# Designing a nanobody against PsbQ

A helical phenylalanine offers its aromatic ring at the heart of a binding site on PsbQ, a photosystem II protein from cyanobacteria. The designs here are nanobodies, numbered sequentially along the chain. Every structure and binding effect is a computational prediction, with no experimental measurement behind it.

Target: MLRVPGVVADLTTSLTVEEKVAFRRQSIRVMKEQFELATVAAKAQDYAIARDNFFVPGRRIWFMFGGTIKRQSPTLYEPLQSRLNRINTSLGQSRPQQNALMSDLQEVNRLMQQAVTTSDANL

Starting design: QVQLVESGGGLVQAGGSLRLSCAASGYTSSLFVIGWYRQAPGKERELVAGIFILVRFTYYADSVKGRFTISRDNAKNTVYLQMNSLKPEDTAVYYCAALDLVTFSPLYWGQGTQVTVSS

Modelled complex:
Amino acid sequence: MLRVPGVVADLTTSLTVEEKVAFRRQSIRVMKEQFELATVAAKAQDYAIARDNFFVPGRRIWFMFGGTIKRQSPTLYEPLQSRLNRINTSLGQSRPQQNALMSDLQEVNRLMQQAVTTSDANL
Amino acid sequence: QVQLVESGGGLVQAGGSLRLSCAASGYTSSLFVIGWYRQAPGKERELVAGIFILVRFTYYADSVKGRFTISRDNAKNTVYLQMNSLKPEDTAVYYCAALDLVTFSPLYWGQGTQVTVSS
């Protein structure tokens, strides 16, 4: 591990309030896009592609920004977290239950649209 | 193991341009933010520009907005900093860093490349 001399600022302290808002809004939009791509793949029963779009980009962004949704829209956070956990378990299986997985993904997509709308409105 | 290698520094006259490169090996670009930092003599290292690869978001310090552009070549796993309209106050050692998306803390640093802008 290299010593890091003289580091003074990270990105969170260097961004203005407006830049933080823009970053959060963009992150929520990208998360929604990744869950939609996972949904299309799962509908075609291409679970490898569904996993790729769900776990790496989609769930990783959720880990980073779920707290923003919880603060701004707690009534969206709880069902989103619950459905994402169910999808995580389902896509971790070699043979997901197709109808249940699609129901959970479709509900996530609906809730994510509300999250995008709420993020745009809370400027 | 992630390694970052900067290149493209040098001596340039004020008003000139340089392009810095940060080549990453072992790096999974979807998991990190790449930041360019600079450190002038006697000063602390400061963040100049960043790219949040996963969410396609860029950041610029006020002192470089409109003059510097950060970009990425996915095929080469390389991040660039295009520096235009250079000023003597841009003189510094420039470092790229890979930052954790959760903590935004630098995890890996390059060795740095010197940029010198003469008047």

Each variant is compared with the template, the best design so far. Changes are always made in the binder.

## 1. Position 52

Problem: What follows from F to N at position 52, in CDR2?

Solution: The variant underperforms in silico. F52 rests against target L11 and F23, whereas the N52 design cannot be placed reliably. A small amide is probably a poor partner for these nonpolar side chains.

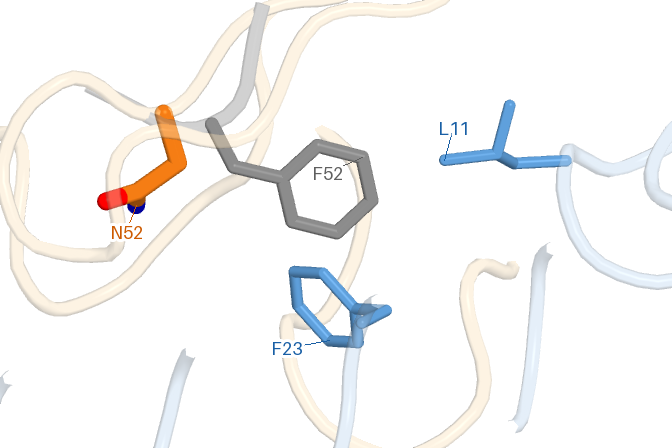
F to N at position 52 beside target L11 and F23, with the old side chain gray, the new one orange and target residues blue. Here and below, any dashes link polar atoms that lie close in one sampled model; the text follows the consensus of the predictions, so the two can differ.

## 2. Position 102

Problem: How does V to I at position 102, in CDR3, fare?

Solution: The change is predicted to be harmless, with no clear gain. V102 touches target F63, while I102 finds no lasting partner, suggesting that this contact matters little. The template keeps valine.

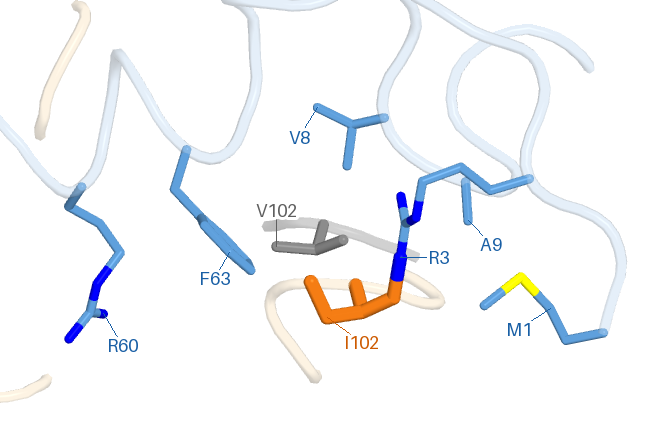
V to I at position 102, with target residues including R60 and F63.

## 3. Positions 57 and 104

Problem: What about F to R at position 57 (CDR2) with F to L at position 104 (CDR3)?

Solution: This is a poorer predicted binder. F57 covers target A22 and F23, and F104 meets target L11 and F23; the variant has no dependable pose. Removing both rings may weaken the nonpolar cluster, but their effects cannot be separated.

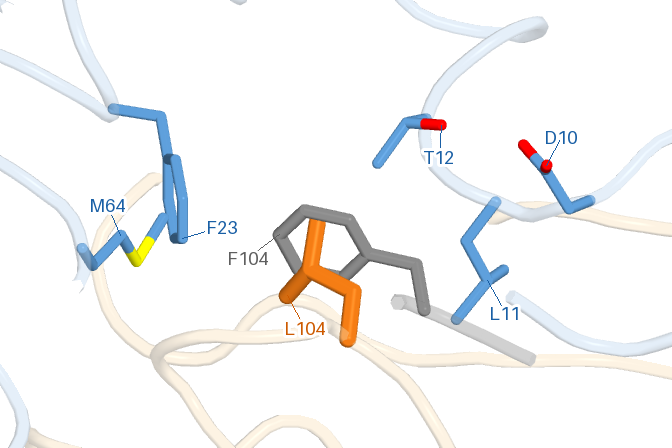
F to L at position 104, with target residues including L11, F23 and M64.

## 4. Position 56

Problem: What does R to F at position 56, in CDR2, do?

Solution: Predicted affinity is essentially unchanged. The salt bridge from R56 to target E33 gives way to a ring grazing target Q26 and V30. The pose shifts, and binder L54 leaves target P57. The bridge appears dispensable here, though the template retains R56.

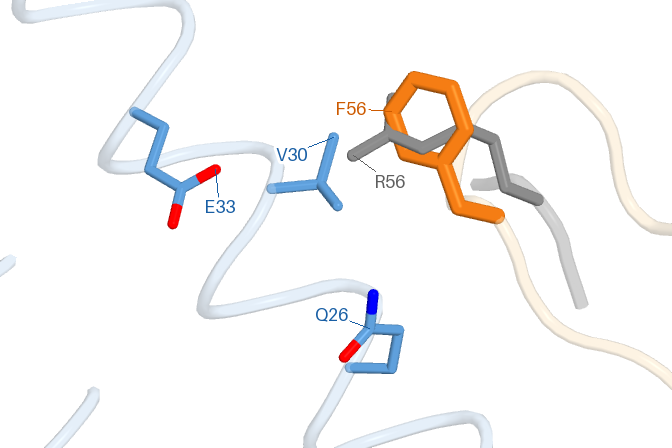
R to F at position 56, with target Q26, V30 and E33.

## 5. Position 101

Problem: How does L to Q at position 101, in CDR3, compare?

Solution: It outperforms the template in silico and replaces it. L101 lies against target R60 and M64, while Q101 only brushes target F63 and M64, and binder L54 loses target P57. A polar side chain may suit the surroundings of an arginine, but the contacts do not explain the gain.

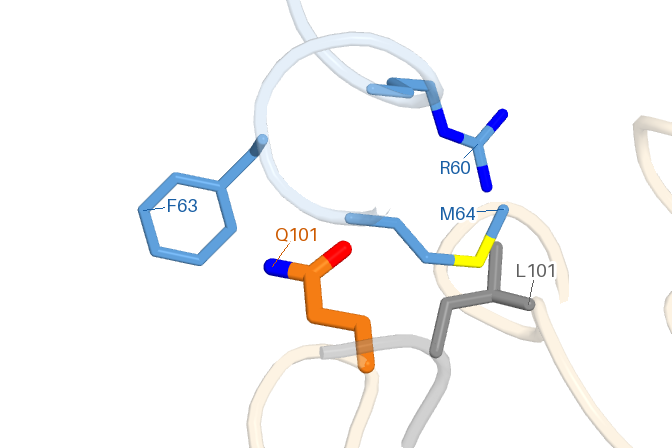
L to Q at position 101, with target R60, F63 and M64.

## 6. Position 99

Problem: What follows from L to E at position 99, in CDR3?

Solution: Predicted affinity increases greatly, and this variant becomes the template. L99 leans on target L11. E99 instead nestles against target V7 and V8, hydrogen-bonds to their backbone and forms a salt bridge with target R60. Backbone NH groups near the start of a helix often lack partners, so a carboxylate plausibly satisfies them while also pairing with the arginine.

The pose shifts, bringing binder F32 onto target V8 and M64, and binder V33 onto target V7. Binder V55, Y59 and F104 give up target I61, E19 and T12, respectively.

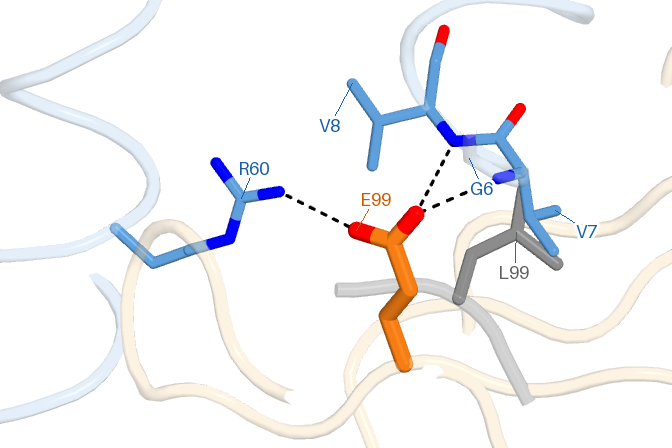
L to E at position 99, with the old binder laid onto the new pose and target G6, V7, V8 and R60 drawn.

## 7. Positions 99 and 101

Problem: What happens with E to Q at position 99 and Q to L at position 101, both in CDR3?

Solution: The variant underperforms by a wide margin in silico. Q99 preserves the packing and backbone hydrogen bonds at target V7 and V8, but lacks the bridge to target R60. Q101 rests on target V56 in the template, whereas L101 skims target V8, R60 and M64. Binder F32 loses those same residues, although binder L54 and V55 gain target I61 and V30. The missing charge is a plausible cause, but the restored leucine may contribute.

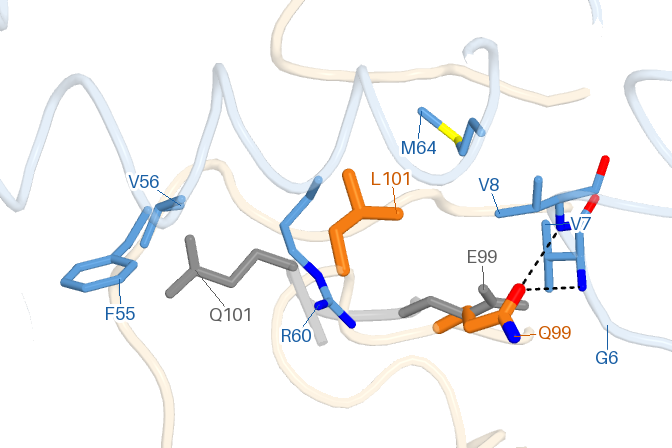
E to Q at position 99 and Q to L at position 101, with target residues including V7, V8, V56 and R60.

## 8. Positions 35 and 104

Problem: How does G to P at position 35 (CDR1) fare alongside F to I at position 104 (CDR3)?

Solution: Predicted affinity decreases. P35 presses on target V7, which G35 hardly reaches. F104, now lying on target F63, becomes an isoleucine against target V4 and P5. Binder Y37, T103 and L107 lose packing with target D10, F63 and G6, respectively. Either proline's backbone constraint or the missing ring could be responsible.

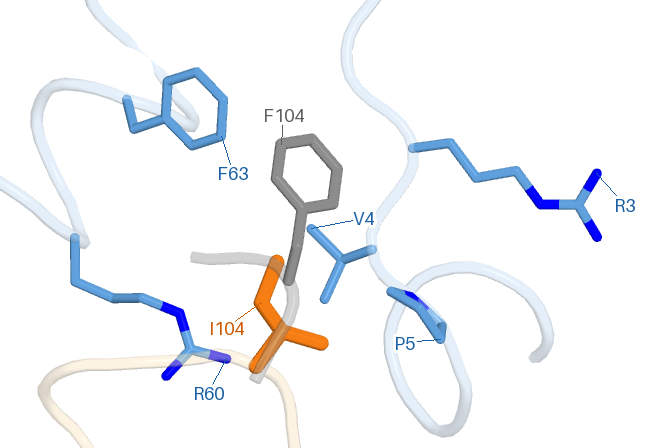
F to I at position 104, with target residues including V4, P5 and F63.

## 9. Position 54

Problem: What is the effect of L to D at position 54, in CDR2?

Solution: The change is predicted to be very harmful. L54 sits among target V30, Q34 and V56, while D54 meets target P57 and forms a salt bridge with target R60. The pose shifts: binder V33 trades target V7 and V8 for L11, and binder Y37 loses its hydrogen bond to target D10. New contacts, including a hydrogen bond from binder Q101 to target R60, apparently fail to compensate. The added charge may pull the binder out of a better arrangement.

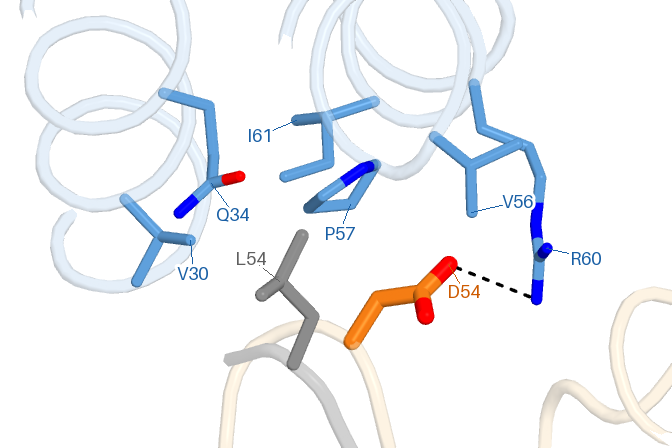
L to D at position 54, with target residues including V30, V56, P57 and R60.

## 10. Positions 35 and 52

Problem: What about G to M at position 35 (CDR1) with F to M at position 52 (CDR2)?

Solution: The result is a much poorer predicted binder. M35 reaches target V7 and L11, where glycine only grazes V7. M52 keeps target L11 and F23 but drops the contact F52 makes with target V8. Binder E99 also loses its packing and hydrogen bond at V8, and binder F57 leaves target L15, while binder V55 and F104 gain target I61 and R60. Crowding near E99 is possible, though neither change is isolated.

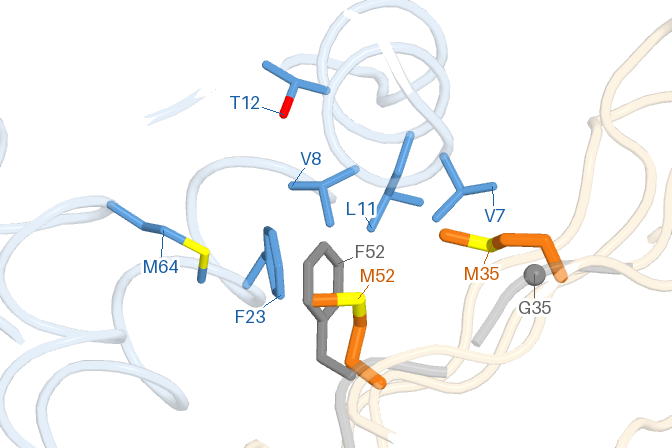
F to M at position 52 and G to M at position 35, with target residues including V7, V8, L11 and F23.

## 11. Position 57

Problem: How does F to H at position 57, in CDR2, compare?

Solution: Predicted affinity falls sharply. F57 spans target L15, E19, A22 and F23, but with H57 no trustworthy pose emerges. Histidine's smaller, polar ring probably suits this largely nonpolar surface less well.

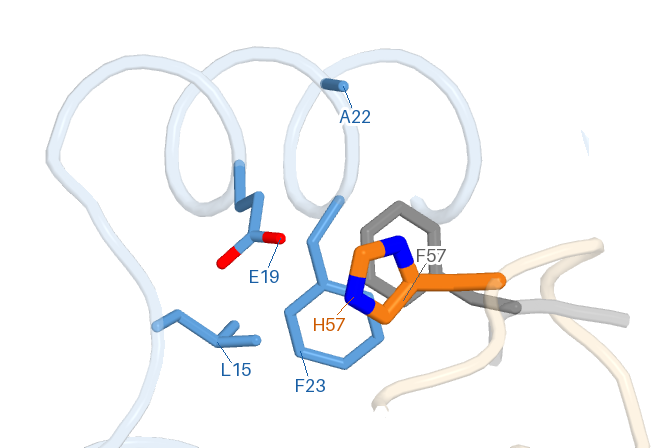
F to H at position 57, with the variant laid onto the earlier design's pose beside target L15, E19, A22 and F23.

## 12. Positions 54 and 102

Problem: What follows from L to A at position 54 (CDR2) with V to R at position 102 (CDR3)?

Solution: The pair is predicted to be helpful, and both changes enter the template. L54 fits against target V30, Q34 and V56, while A54 just brushes V30 and V56. V102 scarcely touches target R60, whereas R102 hydrogen-bonds to it through the binder's backbone. That bond or the reduced bulk at 54 may help, but neither change can take sole credit.

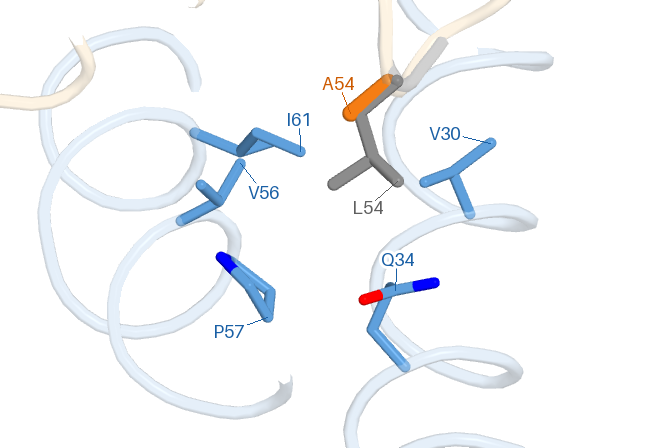
L to A at position 54, with target residues including V30, Q34 and V56.

## 13. Position 56

Problem: What does R to D at position 56, in CDR2, do?

Solution: The variant is a far poorer predicted binder. R56 pairs with target E33, while D56 holds no stable contact. Binder R102 loses its hydrogen bond to target R60, and binder T103 leaves target F63. Since phenylalanine is tolerated in an earlier template, repulsion from E33 seems a likelier explanation than the lost bridge alone.

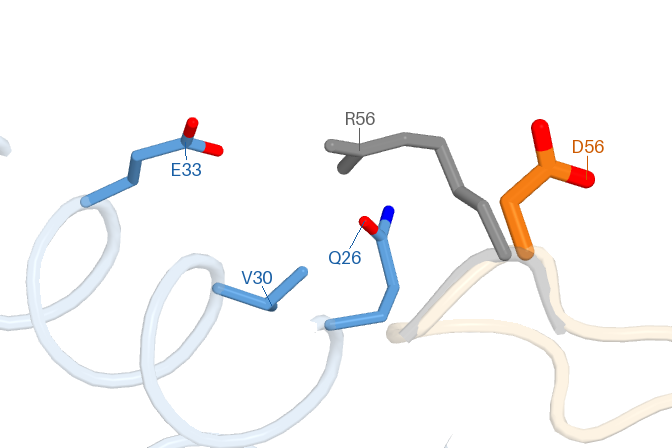
R to D at position 56, with target Q26, V30 and E33.

## 14. Positions 52 and 56

Problem: What happens with F to I at position 52 and R to G at position 56, both in CDR2?

Solution: Together they are predicted to be strongly harmful. I52 retains target L11 and F23 but, unlike F52, misses target V8. G56 exchanges the bridge to target E33 for a backbone hydrogen bond to target Q26. Reduced packing and a more flexible loop could each contribute.

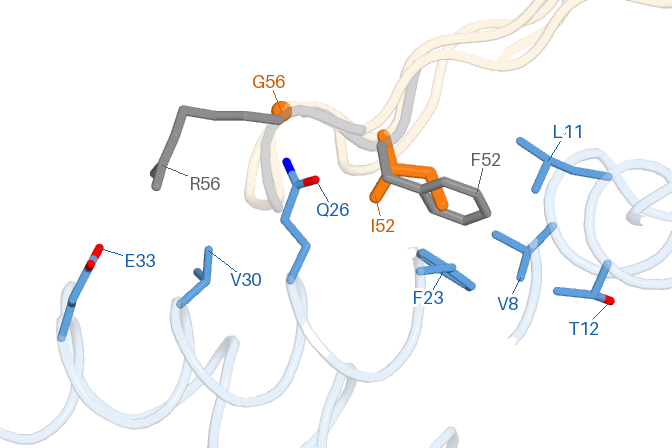
F to I at position 52 and R to G at position 56, with target residues including V8, F23, Q26 and E33.

## 15. Position 103

Problem: How does T to G at position 103, in CDR3, fare?

Solution: It underperforms in silico. T103 lies against target F63, whereas G103 only grazes target R60. Binder L107 gains target V7, but binder R102 loses its hydrogen bond to R60. Threonine may both supply packing and steady the loop.

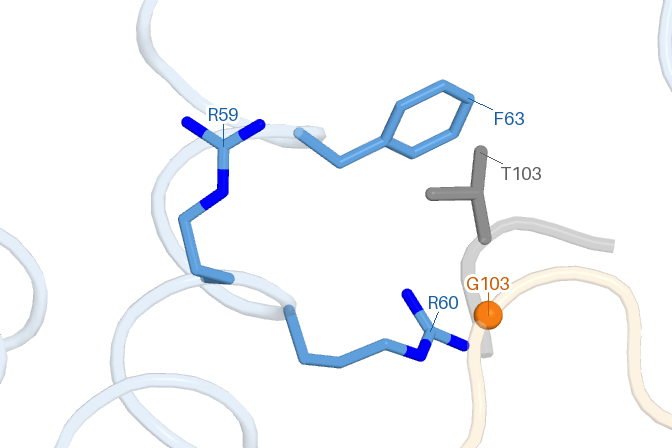
T to G at position 103, with target R59, R60 and F63.

## 16. Position 57

Problem: What is the effect of F to Y at position 57, in CDR2?

Solution: Predicted affinity decreases steeply. F57 fits against target L15, E19, A22 and F23, yet the Y57 design yields no reliable pose. The extra hydroxyl may lack room or a partner, though without a pose this remains conjecture.

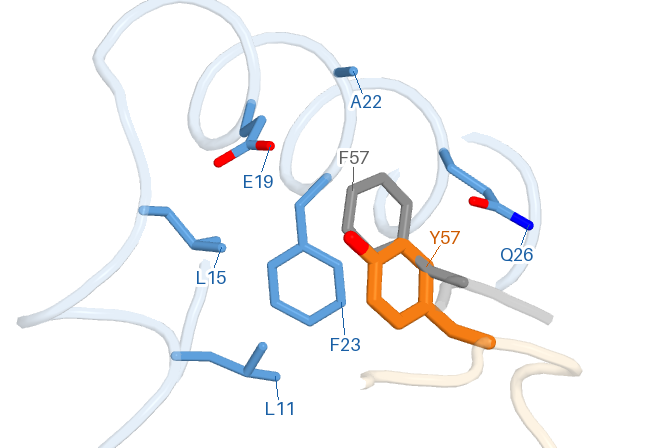
F to Y at position 57, with target residues including L15, E19, A22 and F23.

## What the predictions favor

The best design is variant 12, carrying A54, E99, Q101 and R102. It far outperforms the starting design in silico, and its interface is modelled with confidence.

Final design: QVQLVESGGGLVQAGGSLRLSCAASGYTSSLFVIGWYRQAPGKERELVAGIFIAVRFTYYADSVKGRFTISRDNAKNTVYLQMNSLKPEDTAVYYCAAEDQRTFSPLYWGQGTQVTVSS

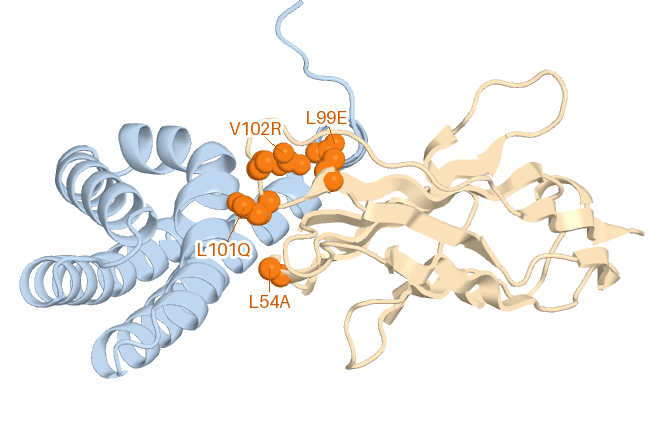
The whole final complex, target pale blue and binder pale orange, with side chains that differ from the start as orange spheres.

The predictions favor a glutamate at binder position 99, placed to meet both the backbone of target V7 and V8 and the charge of target R60. They also favor phenylalanines at binder 52 and 57, covering the nonpolar surface around target L11, L15 and F23. Even histidine or tyrosine at 57 is costly in the models.

Around this core, binder F32 contacts target V8, R60 and M64, binder T103 and F104 lie against target F63, and binder R56 and K65 pair with target E33 and E19. Glutamine is preferred to leucine at binder 101, and alanine at 54 with arginine at 102 is favored as a pair.

The predictions argue against aspartate at binder 54 or 56, glycine at 103 and replacing the rings at 52 or 57. Glycine at 35 and phenylalanine at 104 are the cautious choices, although both are altered only alongside other changes.